Substitutions in a nanobody against a Haladaptatus halobius DUF7344 protein

The target, a DUF7344 domain-containing protein or one domain of it: MTLCKHTTHDIPVDALMKVLTDPCRRTVLSYLRTKDTDIAILDELAGYVQNNVEAIRSHYQAQIVLVHQHLPALADHRLIEYDTRHQTIRYRESTVGEAFLKVTAQGE

The starting nanobody: QVQLQESGGGLVQAGGSLRLSCTTSGLNPSDYSHSWFRQAPGEEREFVGAILRSGGSTDYADSVKGRFTISRDNAKNTFYLQMNSLKTEDTAVYYCAALNLNLLGSSNPYRYWGQGTQVTVSS

Structure prediction before any mutation:
């Protein structure tokens, strides 16, 4: 039986900064933070990313990079919960993540 | 069991060309979209381009548009990345990937990665 380590809401600032330099990942978190519910499905997220990230040229590209790259990266750092069975994405609030997102949204 | 295997990487001079292959087994190519990603040392993996599961339109990252072309050979179950006008910043490990969004929410795997092939562009 392997002992499970759980991670608190606070993640290392250096890791957070690196993860959130990517505009697609910031856009995902900004969207999830502002929803009335804290759950999104992939298709709605892909549409939002396509409309709000200049480097993303199509809905298909958005789905590809979200599923292969960005959602796993955000989940690994516990900024979201990504349930691949139900294809739902849930925001996980953290003290450091909230501070970073507020600064980047206000100051760009 | 689905397997993706990249090949065709190597050393090439700037301005040159190289064709990468991704041979697939255990999947029906028409059921998947296929894409190429690349990862330079110390960087995150980045999207290069994709071909739709029907073989239709492809999307390419701005950094490679006009220089790289994705194609397929259904008889060989192989996808290609033709890279022309190579630059030193194209140096990376190149990965092929497959995705079937219709399998989301099922117990079947919906995405796959290959192991990667090194491309080195020297000046």
């Amino acid at each position: 039986m392997t002992l499970c380590k759980h991670t608190t809401h606070d993640i290392p600032v250096d890791a957070l900064m690196k993860v959130l330099t990517d505009p697609c990942r910031r856009t995902v978190l900004s969207y999830l933070r502002t929803k009335d519910t804290d759950i999104a499905i992939l298709d709605e997220l892909a549409g939002y990313v396509q409309n709000n990230v200049e480097a993303i040229r199509s809905h298909y590209q958005a789905q590809i990079v979200l599923v292969h790259q960005h959602l796993p990266a955000l989940a690994d750092h516990r900024l979201i919960e990504y349930d691949t069975r139900h294809q739902t994405i849930r925001y996980r609030e953290s003290t450091v993540g909230e501070a970073f997102l507020k600064v980047t949204a206000q100051g760009e | 069991q689905v397997q993706l295997q990249e090949s065709g990487g190597g050393l090439v001079q700037a301005g040159g060309s190289l064709r990468l292959s991704c041979t697939t087994s255990g999947l029906n190519p028409s059921d998947y979209s296929h894409s190429w990603f690349r990862q330079a040392p110390g960087e995150e993996r980045e999207f290069v381009g994709a071909i739709l599961r029907s073989g239709g339109s492809t999307d390419y990252a701005d950094s490679v548009k006009g220089r790289f072309t994705i194609s397929r050979d259904n008889a060989k179950n192989t996808f290609y990345l033709q890279m022309n006008s190579l630059k030193t910043e194209d140096t990376a490990v190149y990965y092929c990937a497959a995705l079937n969004l219709n399998l989301l929410g099922s117990s079947n795997p919906y995405r796959y990665w290959g192991q990667g092939t090194q491309v080195t562009v020297s000046s």

The site is mainly helical, centring on target Y60 to Q69, with loop residues R57, S58 and T84 and strand residues Y82 and Q87 around it. Numbering is sequential along each chain rather than by an antibody scheme. All structures and outcomes here are computed, not measured. Each mutant is built on and compared with the current lead, initially the starting nanobody, and substitutions always refer to the binder.

Problem: What does D59->M do in CDR2?

Solution: A large loss is predicted. D59 hydrogen-bonds to target S58, a role methionine is ill suited to, and the mutant cannot be placed reliably on the target.

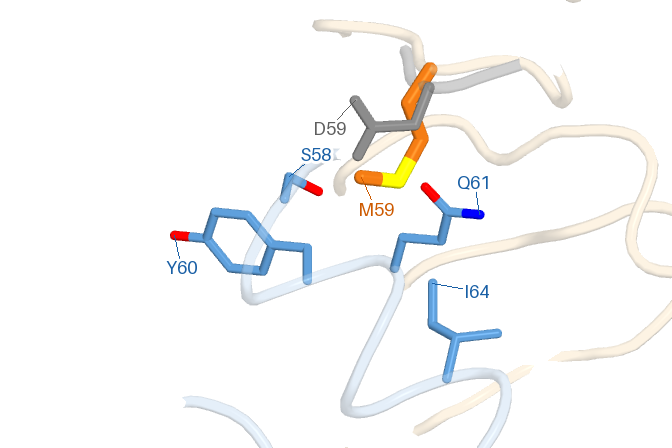
D59->M overlaid on the earlier pose near target S58 and Q61, with the old side chain gray, the new orange and target residues blue. Dashes in these pictures mark polar contacts in a single prediction; the discussion ignores those that don't recur across predictions.

Problem: How do R53->K in CDR2 and L104->T in CDR3 fare together?

Solution: The pair is predicted to be advantageous and becomes the current lead. Position 53 has no lasting contact either way. The smaller threonine gives up leucine's contacts with target L42 and Q87, while binder L101 now reaches L42. Neither substitution can be credited alone.

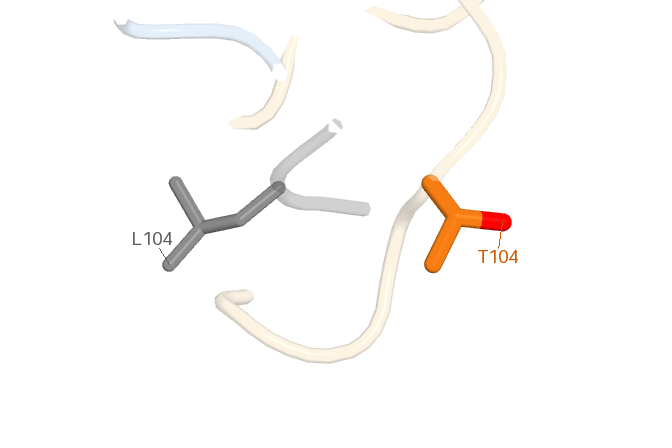
L104->T, with the old binder overlaid on the new pose and no target residue near enough to draw.

Problem: What follows from Y110->K in CDR3?

Solution: Binding is predicted to diminish sharply. The tyrosine rests against target V67 and T84, whereas lysine settles on nothing. A flexible, charged chain is probably a poor replacement for a broad ring here.

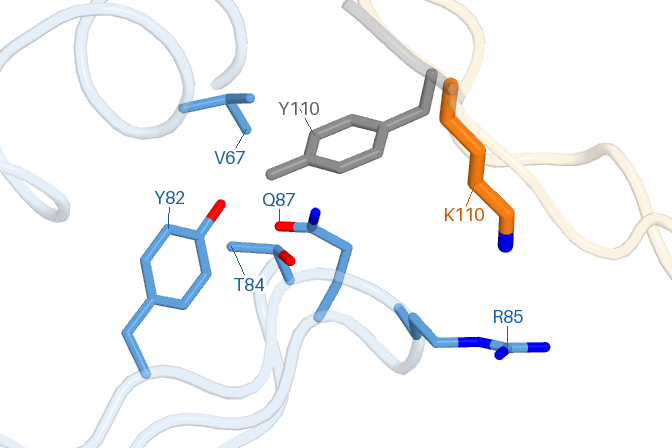
Y110->K beside target V67, Y82 and T84.

Problem: What is the effect of D59->N?

Solution: This mutant is less likely to bind, by the model. Asparagine keeps the hydrogen bond to target S58, so aspartate's negative charge may also matter, perhaps because target R57 is nearby.

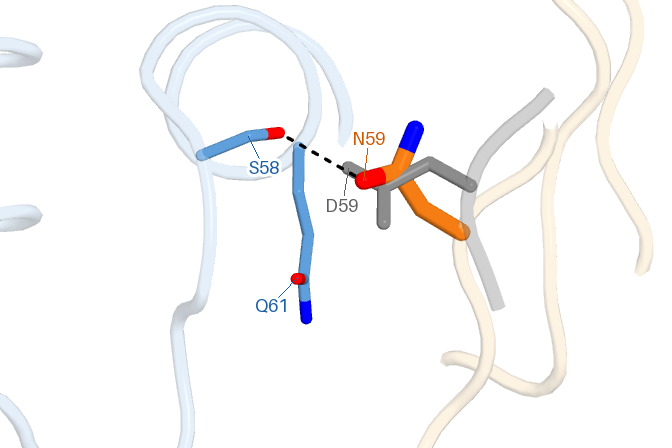
D59->N beside target S58 and Q61.

Problem: And D59->G?

Solution: It is predicted to be severely damaging. Glycine has no side chain to bond with target S58, and no dependable pose emerges. Since both methionine and glycine fare worse than asparagine, a short polar group seems important.

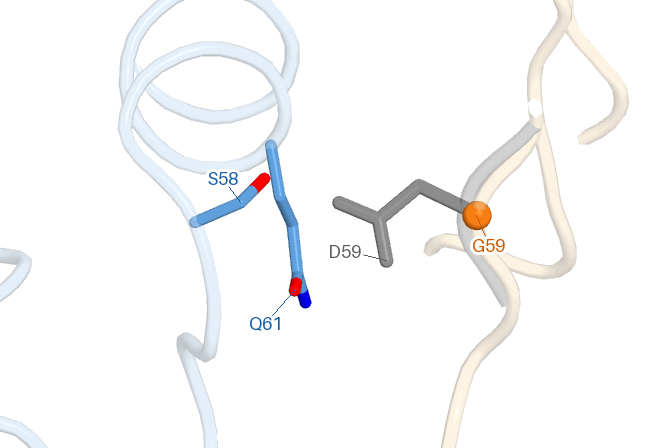
D59->G overlaid on the earlier pose near target S58 and Q61.

Problem: What happens with L52->Y in CDR2?

Solution: The substitution is predicted to boost binding and joins the current lead. Leucine touches only target Y60. Tyrosine keeps that contact, reaches target I64 and hydrogen-bonds to the backbone of target Q61, so a ring with a polar tip appears to suit this spot.

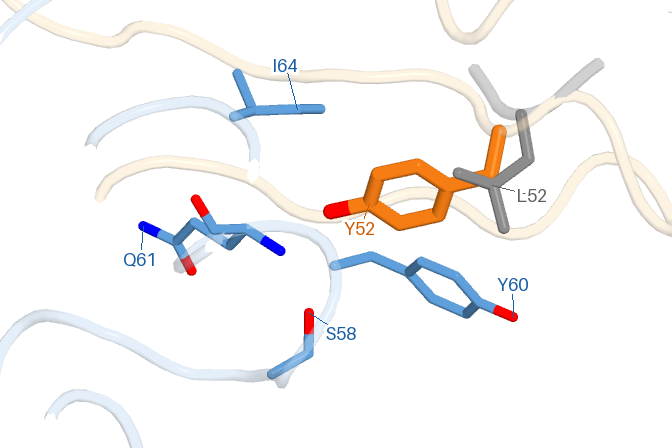
L52->Y beside target Y60, Q61 and I64.

Problem: How does S33->R in CDR1 turn out?

Solution: The mutant is far less likely to bind, by the model. Serine only grazes target I64, and with arginine the pose becomes uncertain. A long, positive side chain may be hard to accommodate beside this hydrophobic residue.

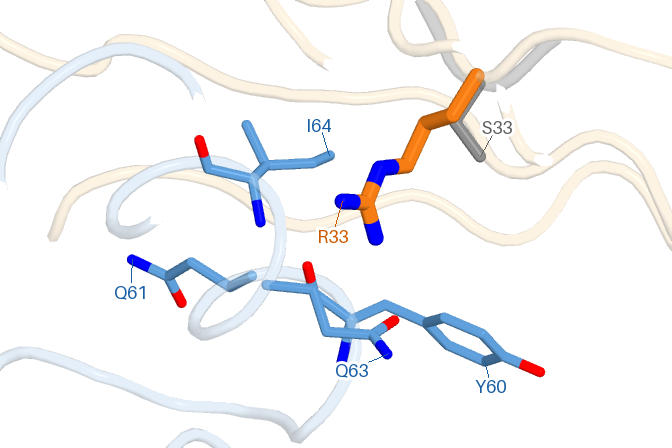
S33->R overlaid on the earlier pose near target Y60, Q63 and I64.

Problem: What about S106->D in CDR3?

Solution: The result is a large predicted loss. Serine brushes target R85, so aspartate might seem to offer a salt bridge, yet no reliable complex is modelled. The contacts do not explain why.

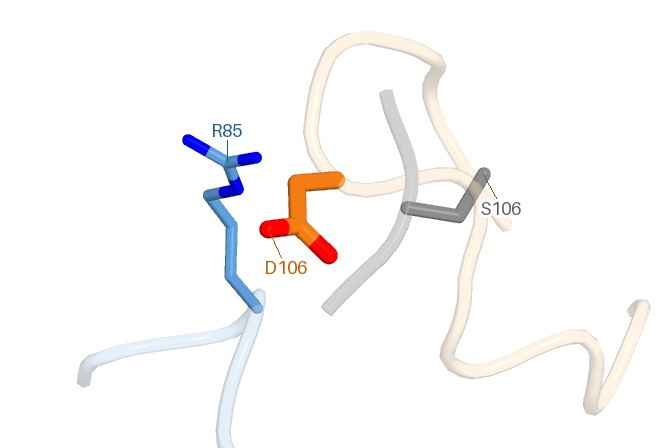
S106->D overlaid on the earlier pose near target R85.

Problem: What does S33->D bring?

Solution: It brings a predicted gain and is carried into the current lead. Like serine, aspartate merely skims target I64. Elsewhere, binder A97 picks up contact with target H68 and binder Y52 loses target I64. The benefit may be indirect, as no new bond explains it.

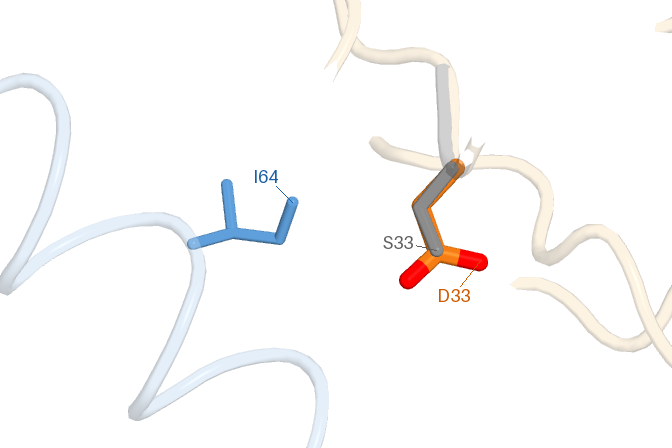
S33->D beside target I64.

Problem: How do A97->W and L101->F, both in CDR3, perform?

Solution: Together they are predicted to be very damaging. A97 lies against target H68, and L101 against target L42, Q63 and Q87. The mutant has no trustworthy pose. Larger rings may crowd these places, though either substitution could be responsible.

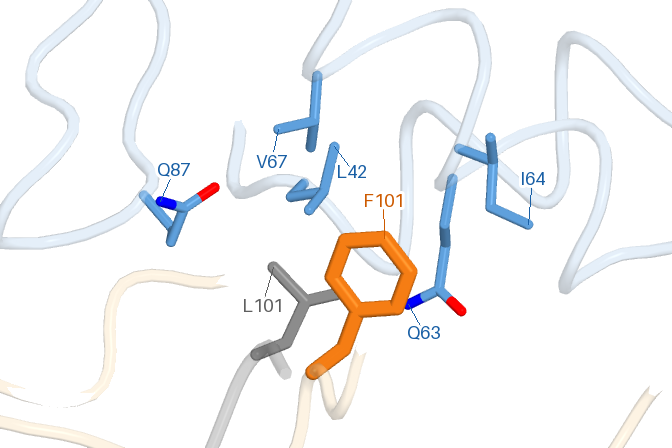
L101->F among target L42, Q63, V67 and Q87.

Problem: What comes of D59->Y with R111->L in CDR3?

Solution: The model makes binding much less likely. D59 bonds to target S58 and touches Q61, while R111 bonds to the backbone of target V67 and leans on H68. Both polar groups are replaced, and the placement becomes unreliable. Earlier mutants make position 59 a suspect, but the effects are not separated.

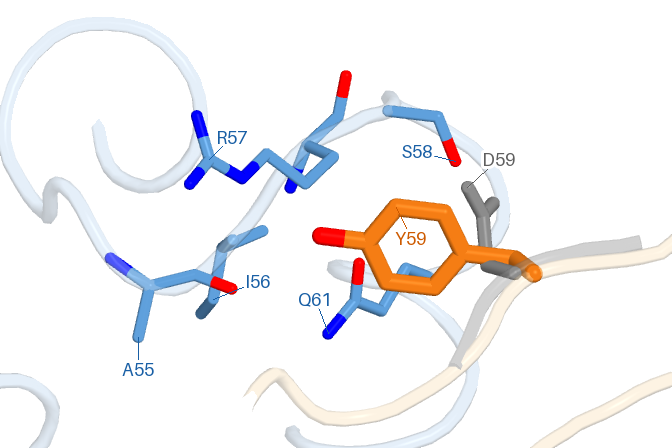
D59->Y overlaid on the earlier pose near target R57, S58 and Q61.

Problem: How does L99->G in CDR3 affect the design?

Solution: A steep loss is predicted. Leucine covers target I64 and V67, and glycine holds neither. The pose shifts: binder F47 takes over from R45 in backbone bonding to target Q69, and binder A97 leaves target H68. L99 probably acts as a hydrophobic anchor.

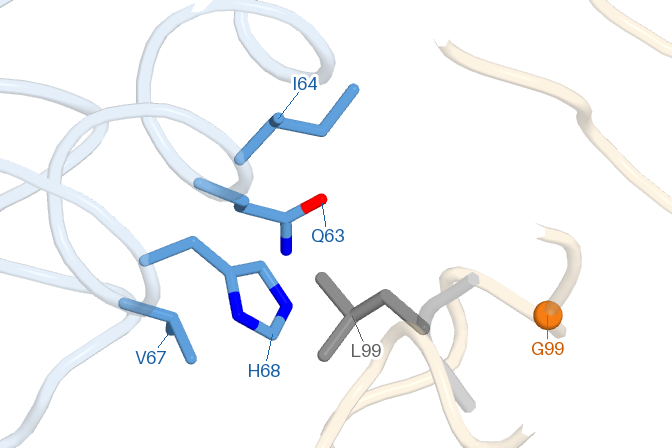
L99->G beside target I64, V67 and H68.

Problem: What results from Y52->T with T104->Y?

Solution: The pair is predicted to diminish binding. T52 touches target Y60 and makes a backbone hydrogen bond with it, but the bond to target Q61 is gone. Y104 lacks the contact T104 now has with target Q87. Other binder residues gather around Y60, apparently without compensating, and either substitution may contribute.

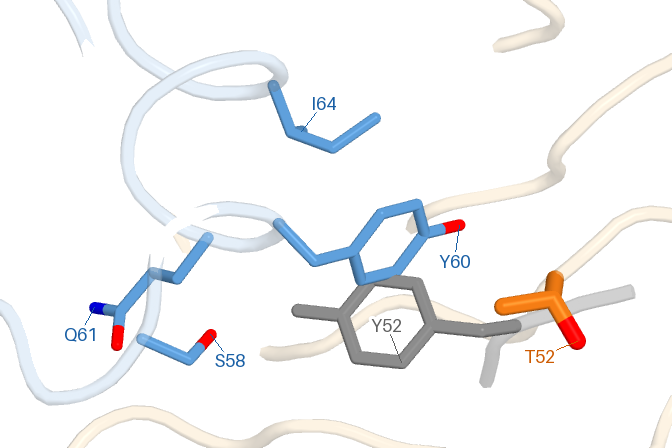
Y52->T beside target Y60, Q61 and I64.

Problem: Where do S30->F in CDR1 and Y52->L leave the design?

Solution: They leave it less likely to bind, by the model. Position 30 has no steady partner before or after. Leucine keeps target Y60 but loses the bond to target Q61. Undoing the earlier L52->Y gain is the likelier cause, although S30->F is not tested alone.

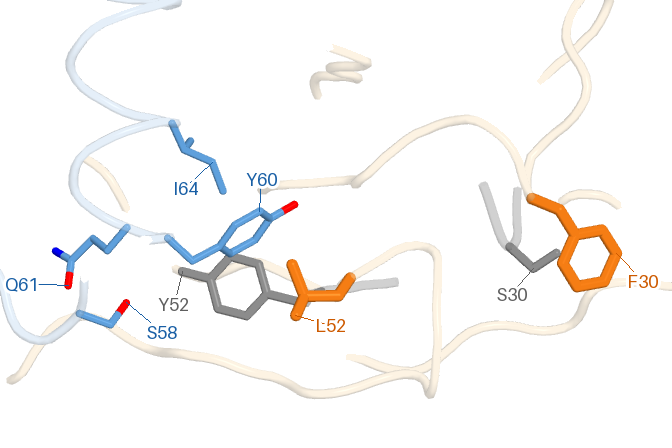
Y52->L and S30->F, with target Y60, Q61 and I64.

Problem: What do T104->L and R111->G do together?

Solution: They give a predicted gain, and the mutant becomes the current lead. Position 104 trades target Q87 for T84. Glycine loses arginine's bond to the target V67 backbone and hardly reaches H68. However, binder L99 now meets target H68, while binder Y110 gains a backbone hydrogen bond with H68 and contact with target P72. CDR3 may be reseating itself, but the credit cannot be divided.

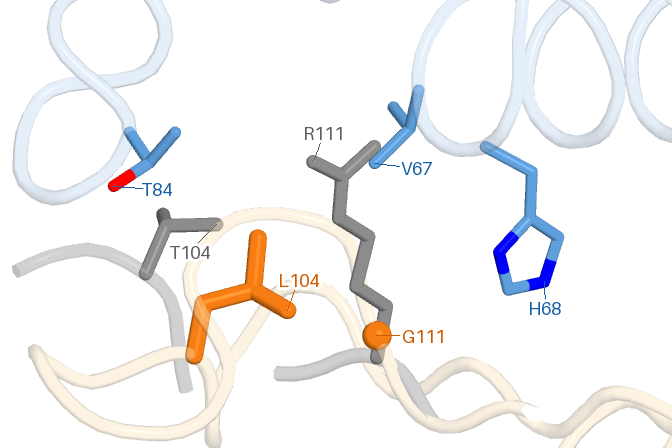
T104->L and R111->G near target V67, H68 and T84, with the old binder overlaid on the new pose.

Problem: What is the outcome of Y110->V?

Solution: It is predicted to be damaging. Tyrosine lies against target P72 and Y82 and has the backbone bond with H68. Valine loses all of these and only brushes target Q87. Hydrophobicity alone seems insufficient without the ring's reach.

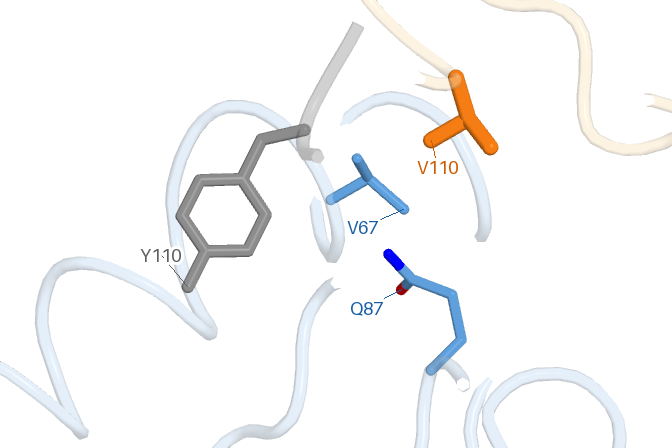
Y110->V near target V67 and Q87, with the old binder overlaid on the new pose.

Problem: How does Y52->D fare?

Solution: The model predicts a loss. Aspartate scarcely reaches target Y60 and drops the bond to target Q61. Binder D33 and A50 make new contacts with Y60, but these seem not to replace the tyrosine.

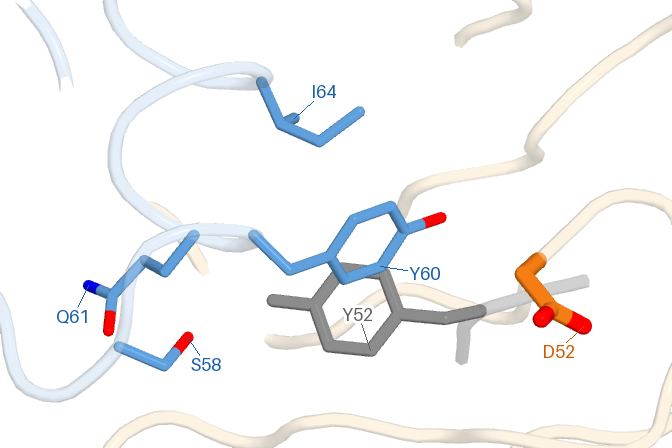
Y52->D beside target Y60, Q61 and I64.

The best design overall carries S33->D, L52->Y, R53->K and R111->G, with leucine restored at 104. It has a confidently modelled interface and is predicted to be far more likely to bind than the start.

Its sequence: QVQLQESGGGLVQAGGSLRLSCTTSGLNPSDYDHSWFRQAPGEEREFVGAIYKSGGSTDYADSVKGRFTISRDNAKNTFYLQMNSLKTEDTAVYYCAALNLNLLGSSNPYGYWGQGTQVTVSS

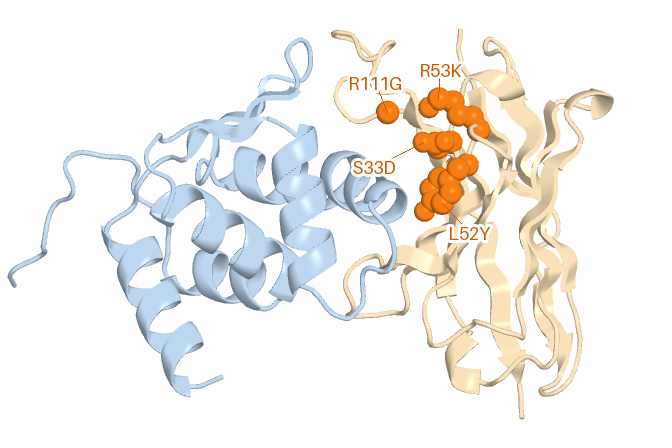
The final complex, with the target pale blue, the binder pale orange and side chains that differ from the start as orange spheres.

The predictions favor hydrophobic cover for the target helix around I64, V65, V67 and H68. Binder L99 appears central, with L101 and A97 alongside. Framework F37, F47 and W113 also cover this helix, while binder E44 and D62 form salt bridges with target R25 and R57, though none of these framework positions is varied.

Around that core, the predictions favor tyrosine at binder 52 for target Y60 and the Q61 backbone, tyrosine at 110 for target P72 and Y82, and aspartate at 59 for target S58. Aspartate is also preferred at 33, for less clear reasons, while evidence for K53, L104 and G111 comes only from paired substitutions. The predictions argue against replacing D59 or either tyrosine, stripping L99 of its side chain, placing arginine at 33 or aspartate at 106, and enlarging 97 and 101 together.